A two-helix minibinder against a Terriglobia ester cyclase

A tryptophan lay on one of the strands that formed the binding site of this ester cyclase from Terriglobia. Around it ran a largely nonpolar stretch of sheet, bordered by charged side chains and short pieces of helix. The binder had 70 residues, arranged as two helices joined by a loop. All the structures and outcomes below came from computer prediction and evaluation of the interface, and none was measured.

Target sequence: MSEANKTVVRRWFEEVWNQGREAAVDELFAAGAVAHGLGDSELDVHGPAEFKPFVAGIRGSIPDVHFQVEDILSEGDRVAVRILLRGTHTGPGLGVAPTGGRVSIRGIIIVRVLNGQIVEGWNCYDQLGLLRQVGAIPGPGDRDSFLTAS

Starting binder: SMSREARREFERALQPIANHLQSNIRTLRLALKIVQRSDDDNAPEVAAEIRAEIRVLSRLRRRILALLAQ

This is the structural model for those sequences.
């Protein structure tokens, strides 16, 4: 059970995000599923119909995006995964014109899996680090993201 | 002293950041509960990393909220 749930999550990142296989959203994200914390913290993404354009938007902005699974742990019907997102900002859609900037940010994602599908997801990512790396907020000499400042 | 318009601009820039940090902290706390109960060999190391990140984000959020209260 826990290994099967981890497999669903590994397929999610590889097929949906790394390969851009749109049909995988229908296969792995339940029709009634909800994802939290992907954009503005007040907006959720509901079901495959909303998730597909969200994925397409990010992949359009960062066409070479790659999610690396750094750690994956499970307990009950939930999976926690640490990811490293990398890519290059060469497309539109992040609130600024493409900058050519390299992106490398970390996140933690929790999903609940039922019957081989993701039914709910919670996302934590370094949004300020992303904006700084793509030059949407002041950058030279300001290497730390606002979220990781000590 | 800050003008009324300048204060509104300041609050508009900082409030979304505070909201995002709160959302991230909630997600990290969920992750910590899962990781602490996991049998995975990496669980202690991942739990320690999550706790450290919660501490960093909580401190940052507190500073932002203090600025908003001025």
């Amino acid at each position: 059970m826990s290994e099967a749930n981890k497999t669903v999550v590994r397929r999610w990142f590889e097929e949906v995000w790394n390969q851009g296989r749109e049909a995988a959203v229908d296969e792995l994200f339940a029709a009634g599923a909800v994802a939290h914390g992907l954009g503005d913290s007040e907006l959720d993404v509901h079901g495959p119909a909303e998730f597909k354009p969200f994925v397409a938007g990010i992949r359009g902005s960062i066409p070479d995006v790659h999610f690396q699974v750094e750690d994956i742990l499970s307990e009950g019907d939930r999976v926690a995964v640490r990811i490293l997102l990398r890519g290059t900002h060469t497309g539109p859609g992040l609130g600024v014109a493409p900058t050519g900037g390299r992106v490398s940010i970390r996140g933690i994602i929790i999903v609940r899996v039922l019957n081989g599908q993701i039914v709910e997801g919670w996302n934590c990512y370094d949004q300020l680090g992303l904006l700084r790396q793509v030059g949407a907020i002041p950058g030279p000499g300001d290497r730390d993201s606002f979220l990781t400042a000590s | 002293s800050m003008s009324r318009e300048a204060r509104r601009e300041f609050e508009r820039a900082l409030q979304p950041i505070a909201n995002h940090l709160q959302s991230n902290i909630r997600t990290l706390r969920l992750a910590l509960k899962i990781v602490q109960r996991s049998d995975d060999d990496n669980a202690p190391e991942v739990a320690a990393e999550i706790r450290a990140e919660i501490r960093v984000l909580s401190r940052l959020r507190r500073r932002i909220l203090a600025l908003l209260a001025q």

Each variant was made from the best design so far and compared with it. Edited residues always belong to the binder, and the partners they touch belong to the target.

1. N24M+L30V+N42D. In the first helix, N24 had hydrogen-bonded to the backbone of target Y125 and L30 had rested on I110 and W122; in the second, N42 had hydrogen-bonded to D71. The variant was predicted to bind far worse, and no reliable complex emerged. Methionine cannot replace the amide's hydrogen bond, valine has less reach, and aspartate would face another acid, so any of the three could have contributed.

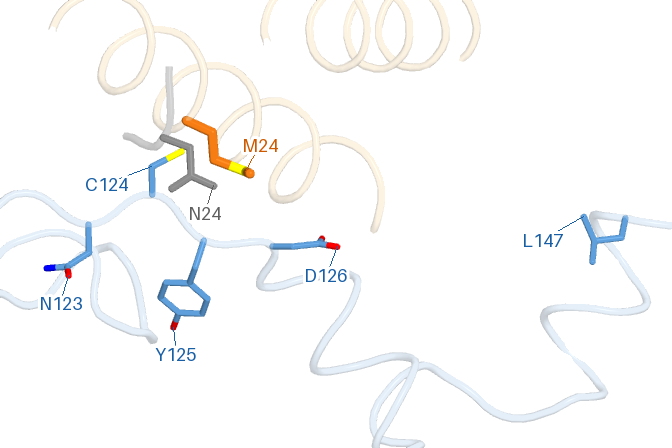
N24M near target N123, C124 and Y125, with the old side chain gray, the new one orange and target residues blue, as in every close-up. These views use one predicted model apiece and draw its polar contacts as dashes; the text follows the consensus of the predictions, so the two can differ.

2. A31Y+V46Y. A31 had touched target I110, while V46, on the second helix, had lain against D71 and L73. Predicted binding was about the same, and the starting design stayed. Y31 reached A80 and I108, and Y46 hydrogen-bonded to D71, but the binder shifted and its V35 and S38 left L73. Gains and losses probably cancelled.

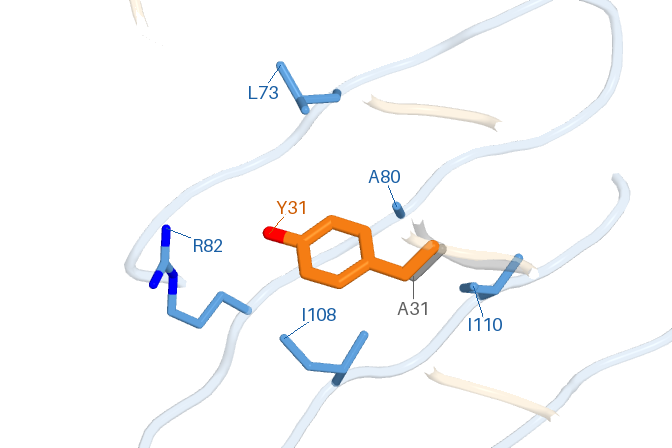
A31Y beside target A80, I108 and I110.

3. I34E+D40W. I34 had nestled among target R78, A80 and I110, and the loop residue D40 had formed a salt bridge with K6 and touched L73. Predicted binding was far worse, with no dependable placement of the binder. Putting a charge on a mostly nonpolar patch and removing the lysine's partner were both plausible causes.

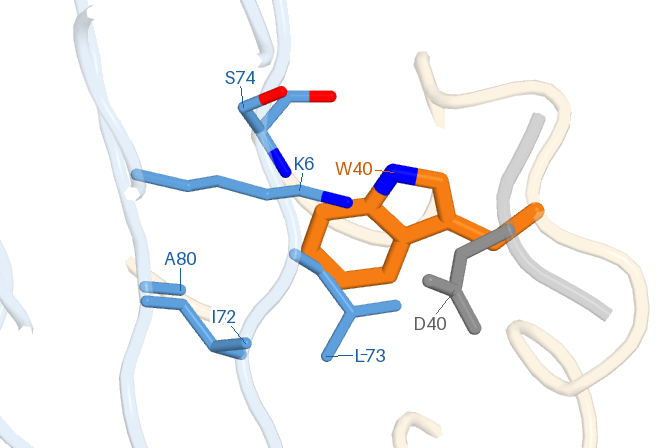
D40W near target K6, L73 and S74, with the variant overlaid on the earlier design's pose.

4. L28W+R37Y. L28 had contacted target I108 and C124, and R37, at the end of the first helix, had paired with E75. This variant was predicted to bind worse. W28 extended its contacts to R82 and G107, while Y37 still touched E75 but could make no salt bridge. The extra bulk apparently failed to pay for the lost charge pair, or was itself unwelcome.

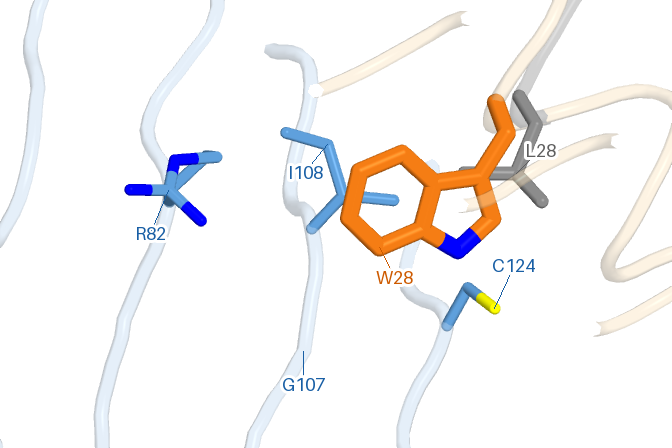
L28W among target R82, G107, I108 and C124.

5. I34E+D40L. These edits again replaced the isoleucine over target A80 and I110 and the aspartate paired with K6. The variant was predicted to bind far worse and yielded no trustworthy complex. Sharing I34E with variant 3 made that edit suspect, but both variants also lost the loop's acid, so neither cause was isolated.

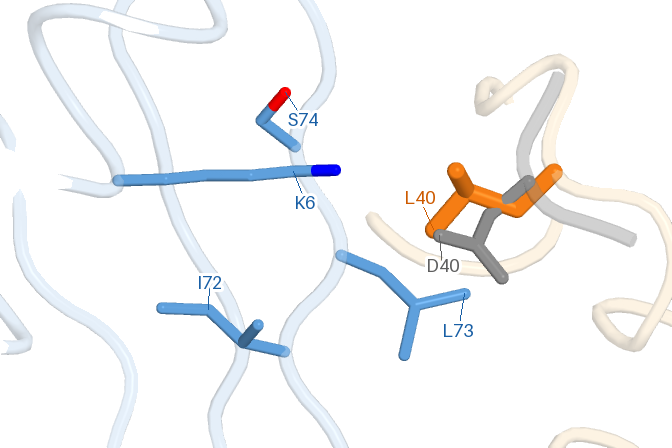
D40L near target K6, L73 and S74, with the variant overlaid on the earlier design's pose.

6. N19R+L67R. N19 had only grazed target S41 and E42, and L67, near the binder's C terminus, had no consistent partner. The pair was predicted to bind better and became the best design so far. Neither arginine made a firm contact, although binder N42 now leaned on target L73. The contacts did not really explain the gain.

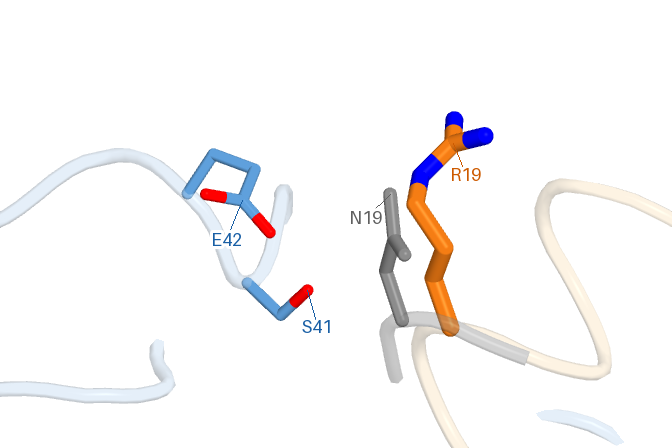
N19R near target S41 and E42.

7. T27V+L28A+D40E. T27 had sat against target W122 and C124, and L28 against I108 and C124. D40 had paired with K6 and bonded to the S74 backbone, but lay close to the acidic E3. Predicted binding was better, and all three edits were carried forward. V27 touched I110 and N123 as well as the old partners, whereas A28 merely brushed I108. E40 kept the loop's interactions, added a hydrogen bond to S74 itself and no longer crowded E3. A nonpolar side chain on the sheet and a longer acid in the loop both seemed sensible fits, though the credit could not be divided.

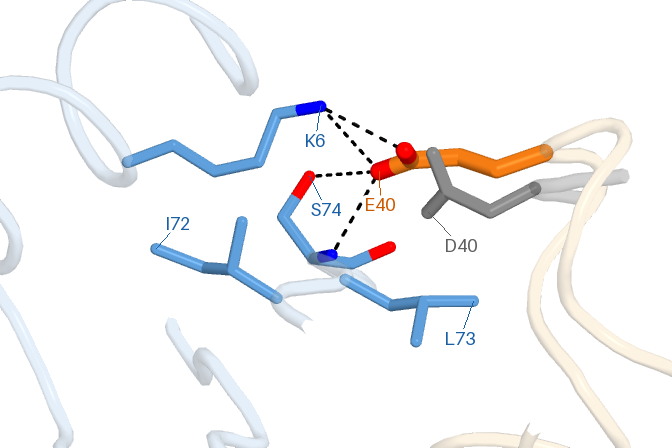
D40E beside target K6, L73 and S74.

8. V27P+I50A+R59L. V27 had occupied the patch around target W122; on the second helix, I50 had touched I108 and R59 had paired with D144. The result was predicted to bind far worse, and the complex could not be modelled with confidence. Proline probably disrupted the first helix, while the other edits removed a nonpolar contact and a charge partner.

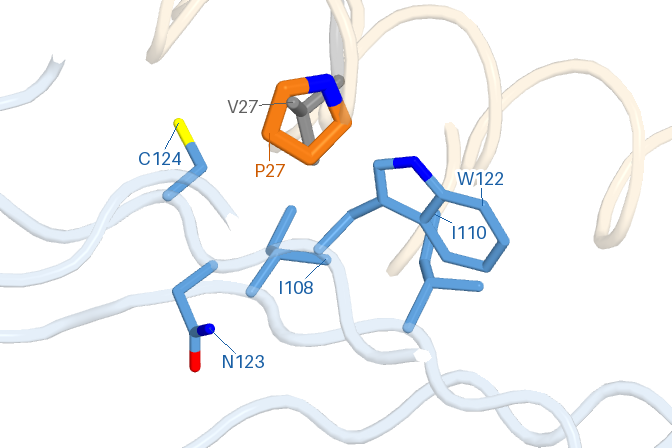
V27P near target I110, W122, N123 and C124.

9. E40D+L60V. E40 had engaged target K6 and S74, and L60 had lain against L128, R143 and D144. Binding was predicted to be worse. D40 kept the salt bridge but lost the extra S74 hydrogen bond and again approached E3. V60 only skimmed F146, and binder E53 lost its pairing with target R143. Both new side chains were probably too short.

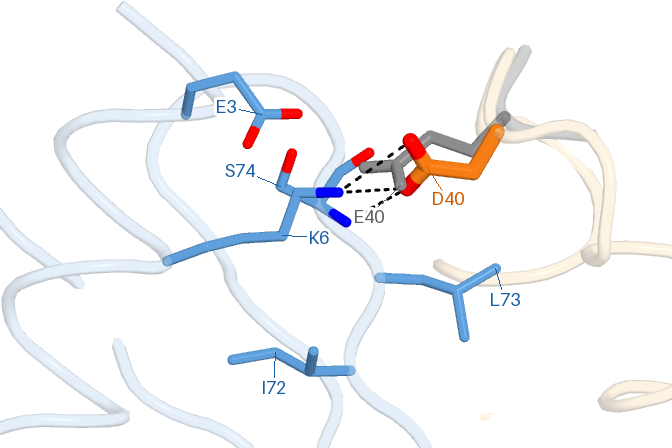
E40D near target E3, K6 and S74.

10. V27D+S38L. V27 had covered target I110, W122 and C124, and S38, in the loop, had hydrogen-bonded to the S74 backbone. The variant was predicted to bind far worse, with no credible binding mode. Burying a carboxylate on that patch was probably costly, and leucine lacked the serine's hydroxyl.

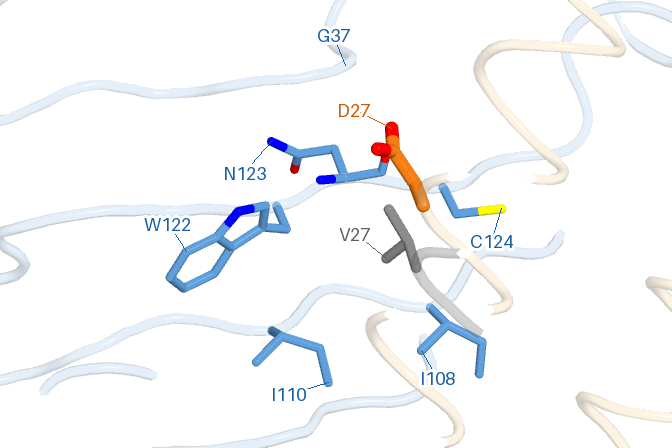
V27D near target I110, W122 and C124.

11. R7K+L30W. R7 had made only glancing contact with target S150, as had L30 with I110 in the best design so far. Predicted binding was essentially unchanged, and the edits were not kept. K7 had no regular partner, while W30 spread across R78, I110 and W122. There seemed to be room for a large ring here, but no evident reward.

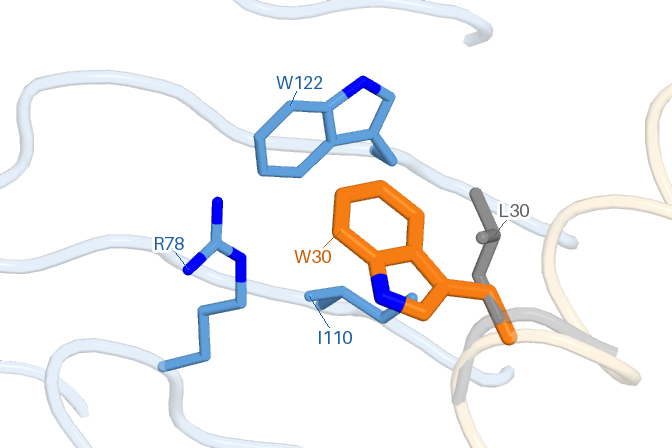
L30W beside target R78, I110 and W122.

12. R37E+E53D+L60I. R37 had rested against target E75, E53 had touched I108 and paired with R143, and L60 had met L128, R143 and D144. Together the edits were predicted to bind worse. E37 put like charges side by side, D53 switched to R82, and I60 made only faint contact with L128 and L147. Like valine, isoleucine branches close to the backbone and may have fitted position 60 less well than leucine.

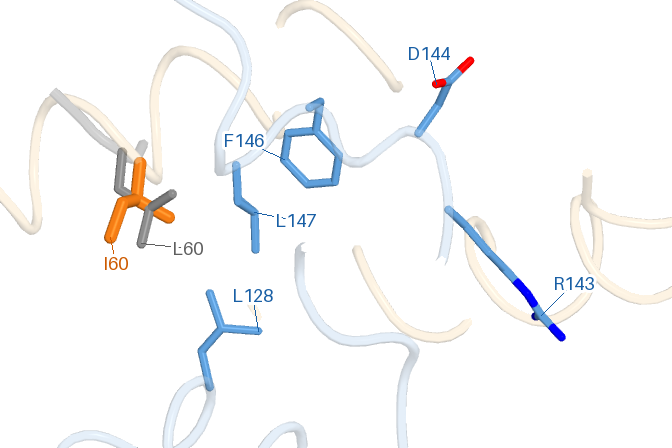
L60I near target L128, R143, D144 and L147.

13. L30W+E53D. L30 had been in light contact with target I110, and E53 had spanned I108 and R143. This combination was predicted to bind worse. W30 made the same contacts as in variant 11, while D53 again traded R143 for R82; binder L14 and I64 also came away from target F146 and L147. Since L30W had appeared harmless earlier, the shortened acid was the likelier cause.

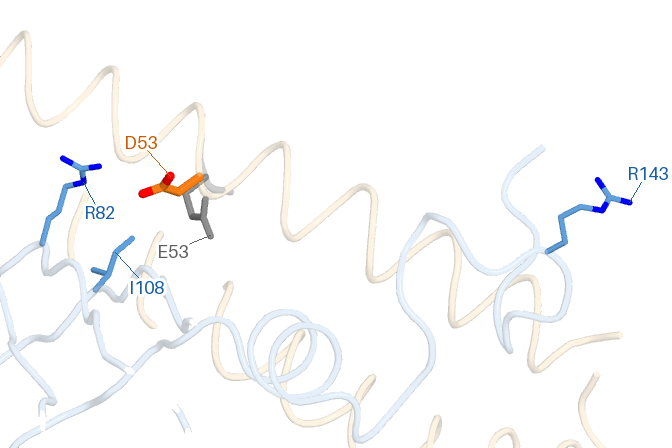
E53D among target R82, I108 and R143.

14. E40N+I64K. E40 had tied the loop to target K6 and S74, and I64 had lain on F146 and L147. The prediction was for worse binding. N40 retained only the L73 contact, and K64 left its nonpolar partners and came near the positive R132. Either the lost salt bridge and hydrogen bonds or the new repulsion could have accounted for it.

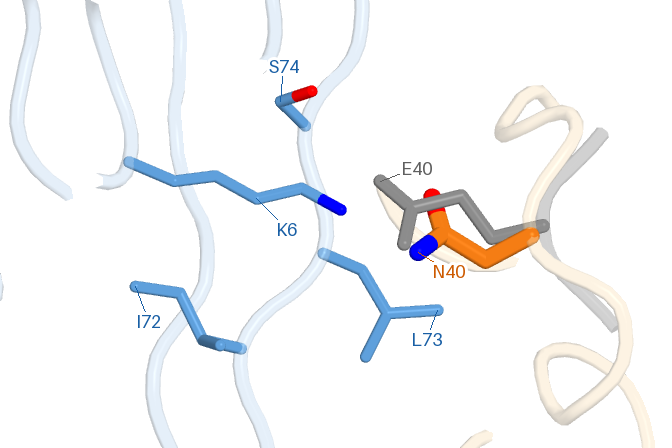
E40N near target K6, L73 and S74.

15. V46Q+I64Y. V46 had touched target D71 and L73, and I64 the F146 and L147 pair. The variant was predicted to bind worse. Q46 hydrogen-bonded to the A80 backbone and Y64 to R132, but both gave up nonpolar contacts, and binder S38 lost its bond to target S74. The new hydrogen bonds apparently did not compensate.

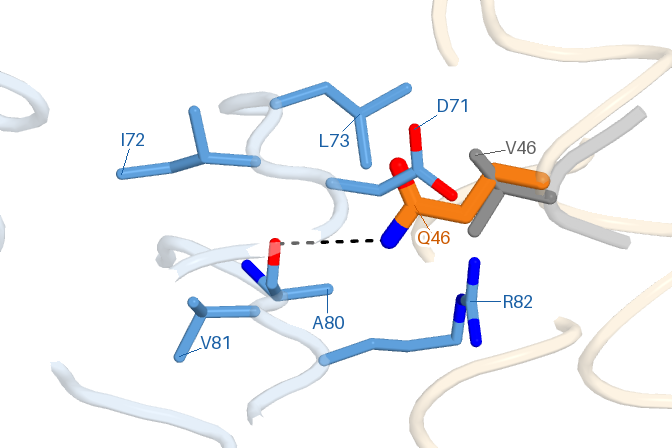
V46Q among target D71, L73 and A80.

16. E45R+E49L. On the second helix, E45 had had no stable partner, while E49 had lain against target R82 and formed a salt bridge with it. The variant was predicted to bind better and was kept. R45 paired with D71, despite also lying near R82, and L49 stayed against R82 without the charge. Replacing two acids near D71 may have improved the local charge balance, but neither edit was tested alone.

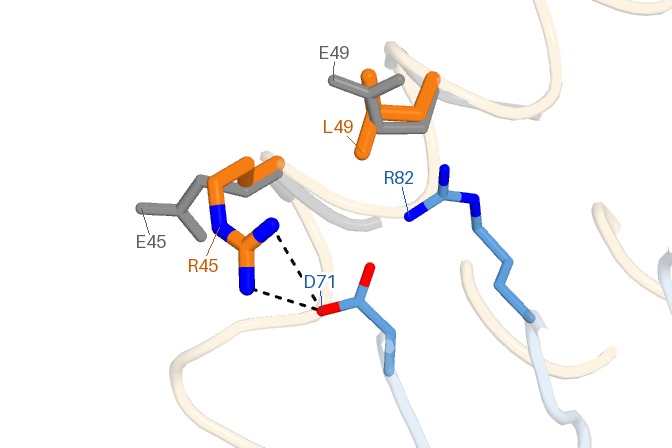
E49L+E45R beside target D71 and R82.

The best design overall was variant 16, which carried N19R+T27V+L28A+D40E+E45R+E49L+L67R. Its interface was modelled with confidence, and it was predicted to bind far better than the starting design.

Final binder: SMSREARREFERALQPIARHLQSNIRVARLALKIVQRSDEDNAPRVAALIRAEIRVLSRLRRRILARLAQ

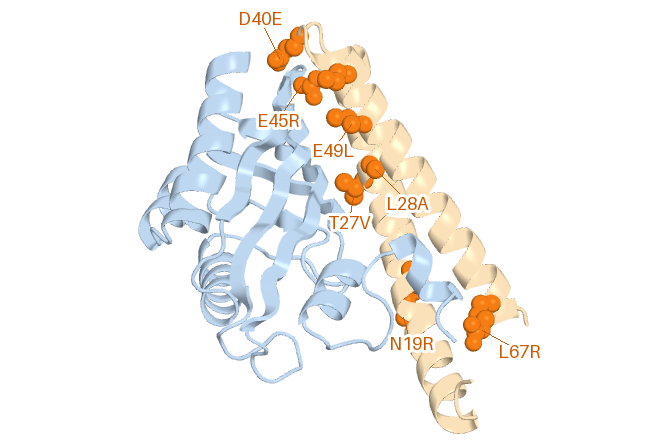
The whole final complex, with the target pale blue, the binder pale orange and side chains that differ from the start as orange spheres.

Most edits were tested in groups, so the preferences that emerged were inferences. On the target's sheet, the predictions favored modest nonpolar side chains: binder V27, A31 and I34 over the patch around I110, and V46 and I50 against L73 and I108. Alongside them, binder H20 and N24 supplied hydrogen bonds to the target's Y125 backbone. The loop was best served by serine at 38 and glutamate at 40, engaging target S74 and K6.

Along the second helix, the predictions favored arginine at 45 opposite target D71, with leucine at 49 against R82, and a full-length glutamate at 53 for R143. Binder R59 remained paired with target D144. The target's helical residues L128, F146 and L147 drew nonpolar partners: binder F10, L14, I17, L60 and I64.

The predictions argued against acids at binder positions 27, 34 or 37, proline at 27, shorter side chains at 40 or 53, an uncharged residue at 40, valine or isoleucine at 60, and lysine or tyrosine at 64. Large aromatic rings at 28, 30 or 31 reached more of the target but brought no predicted gain in the combinations tried.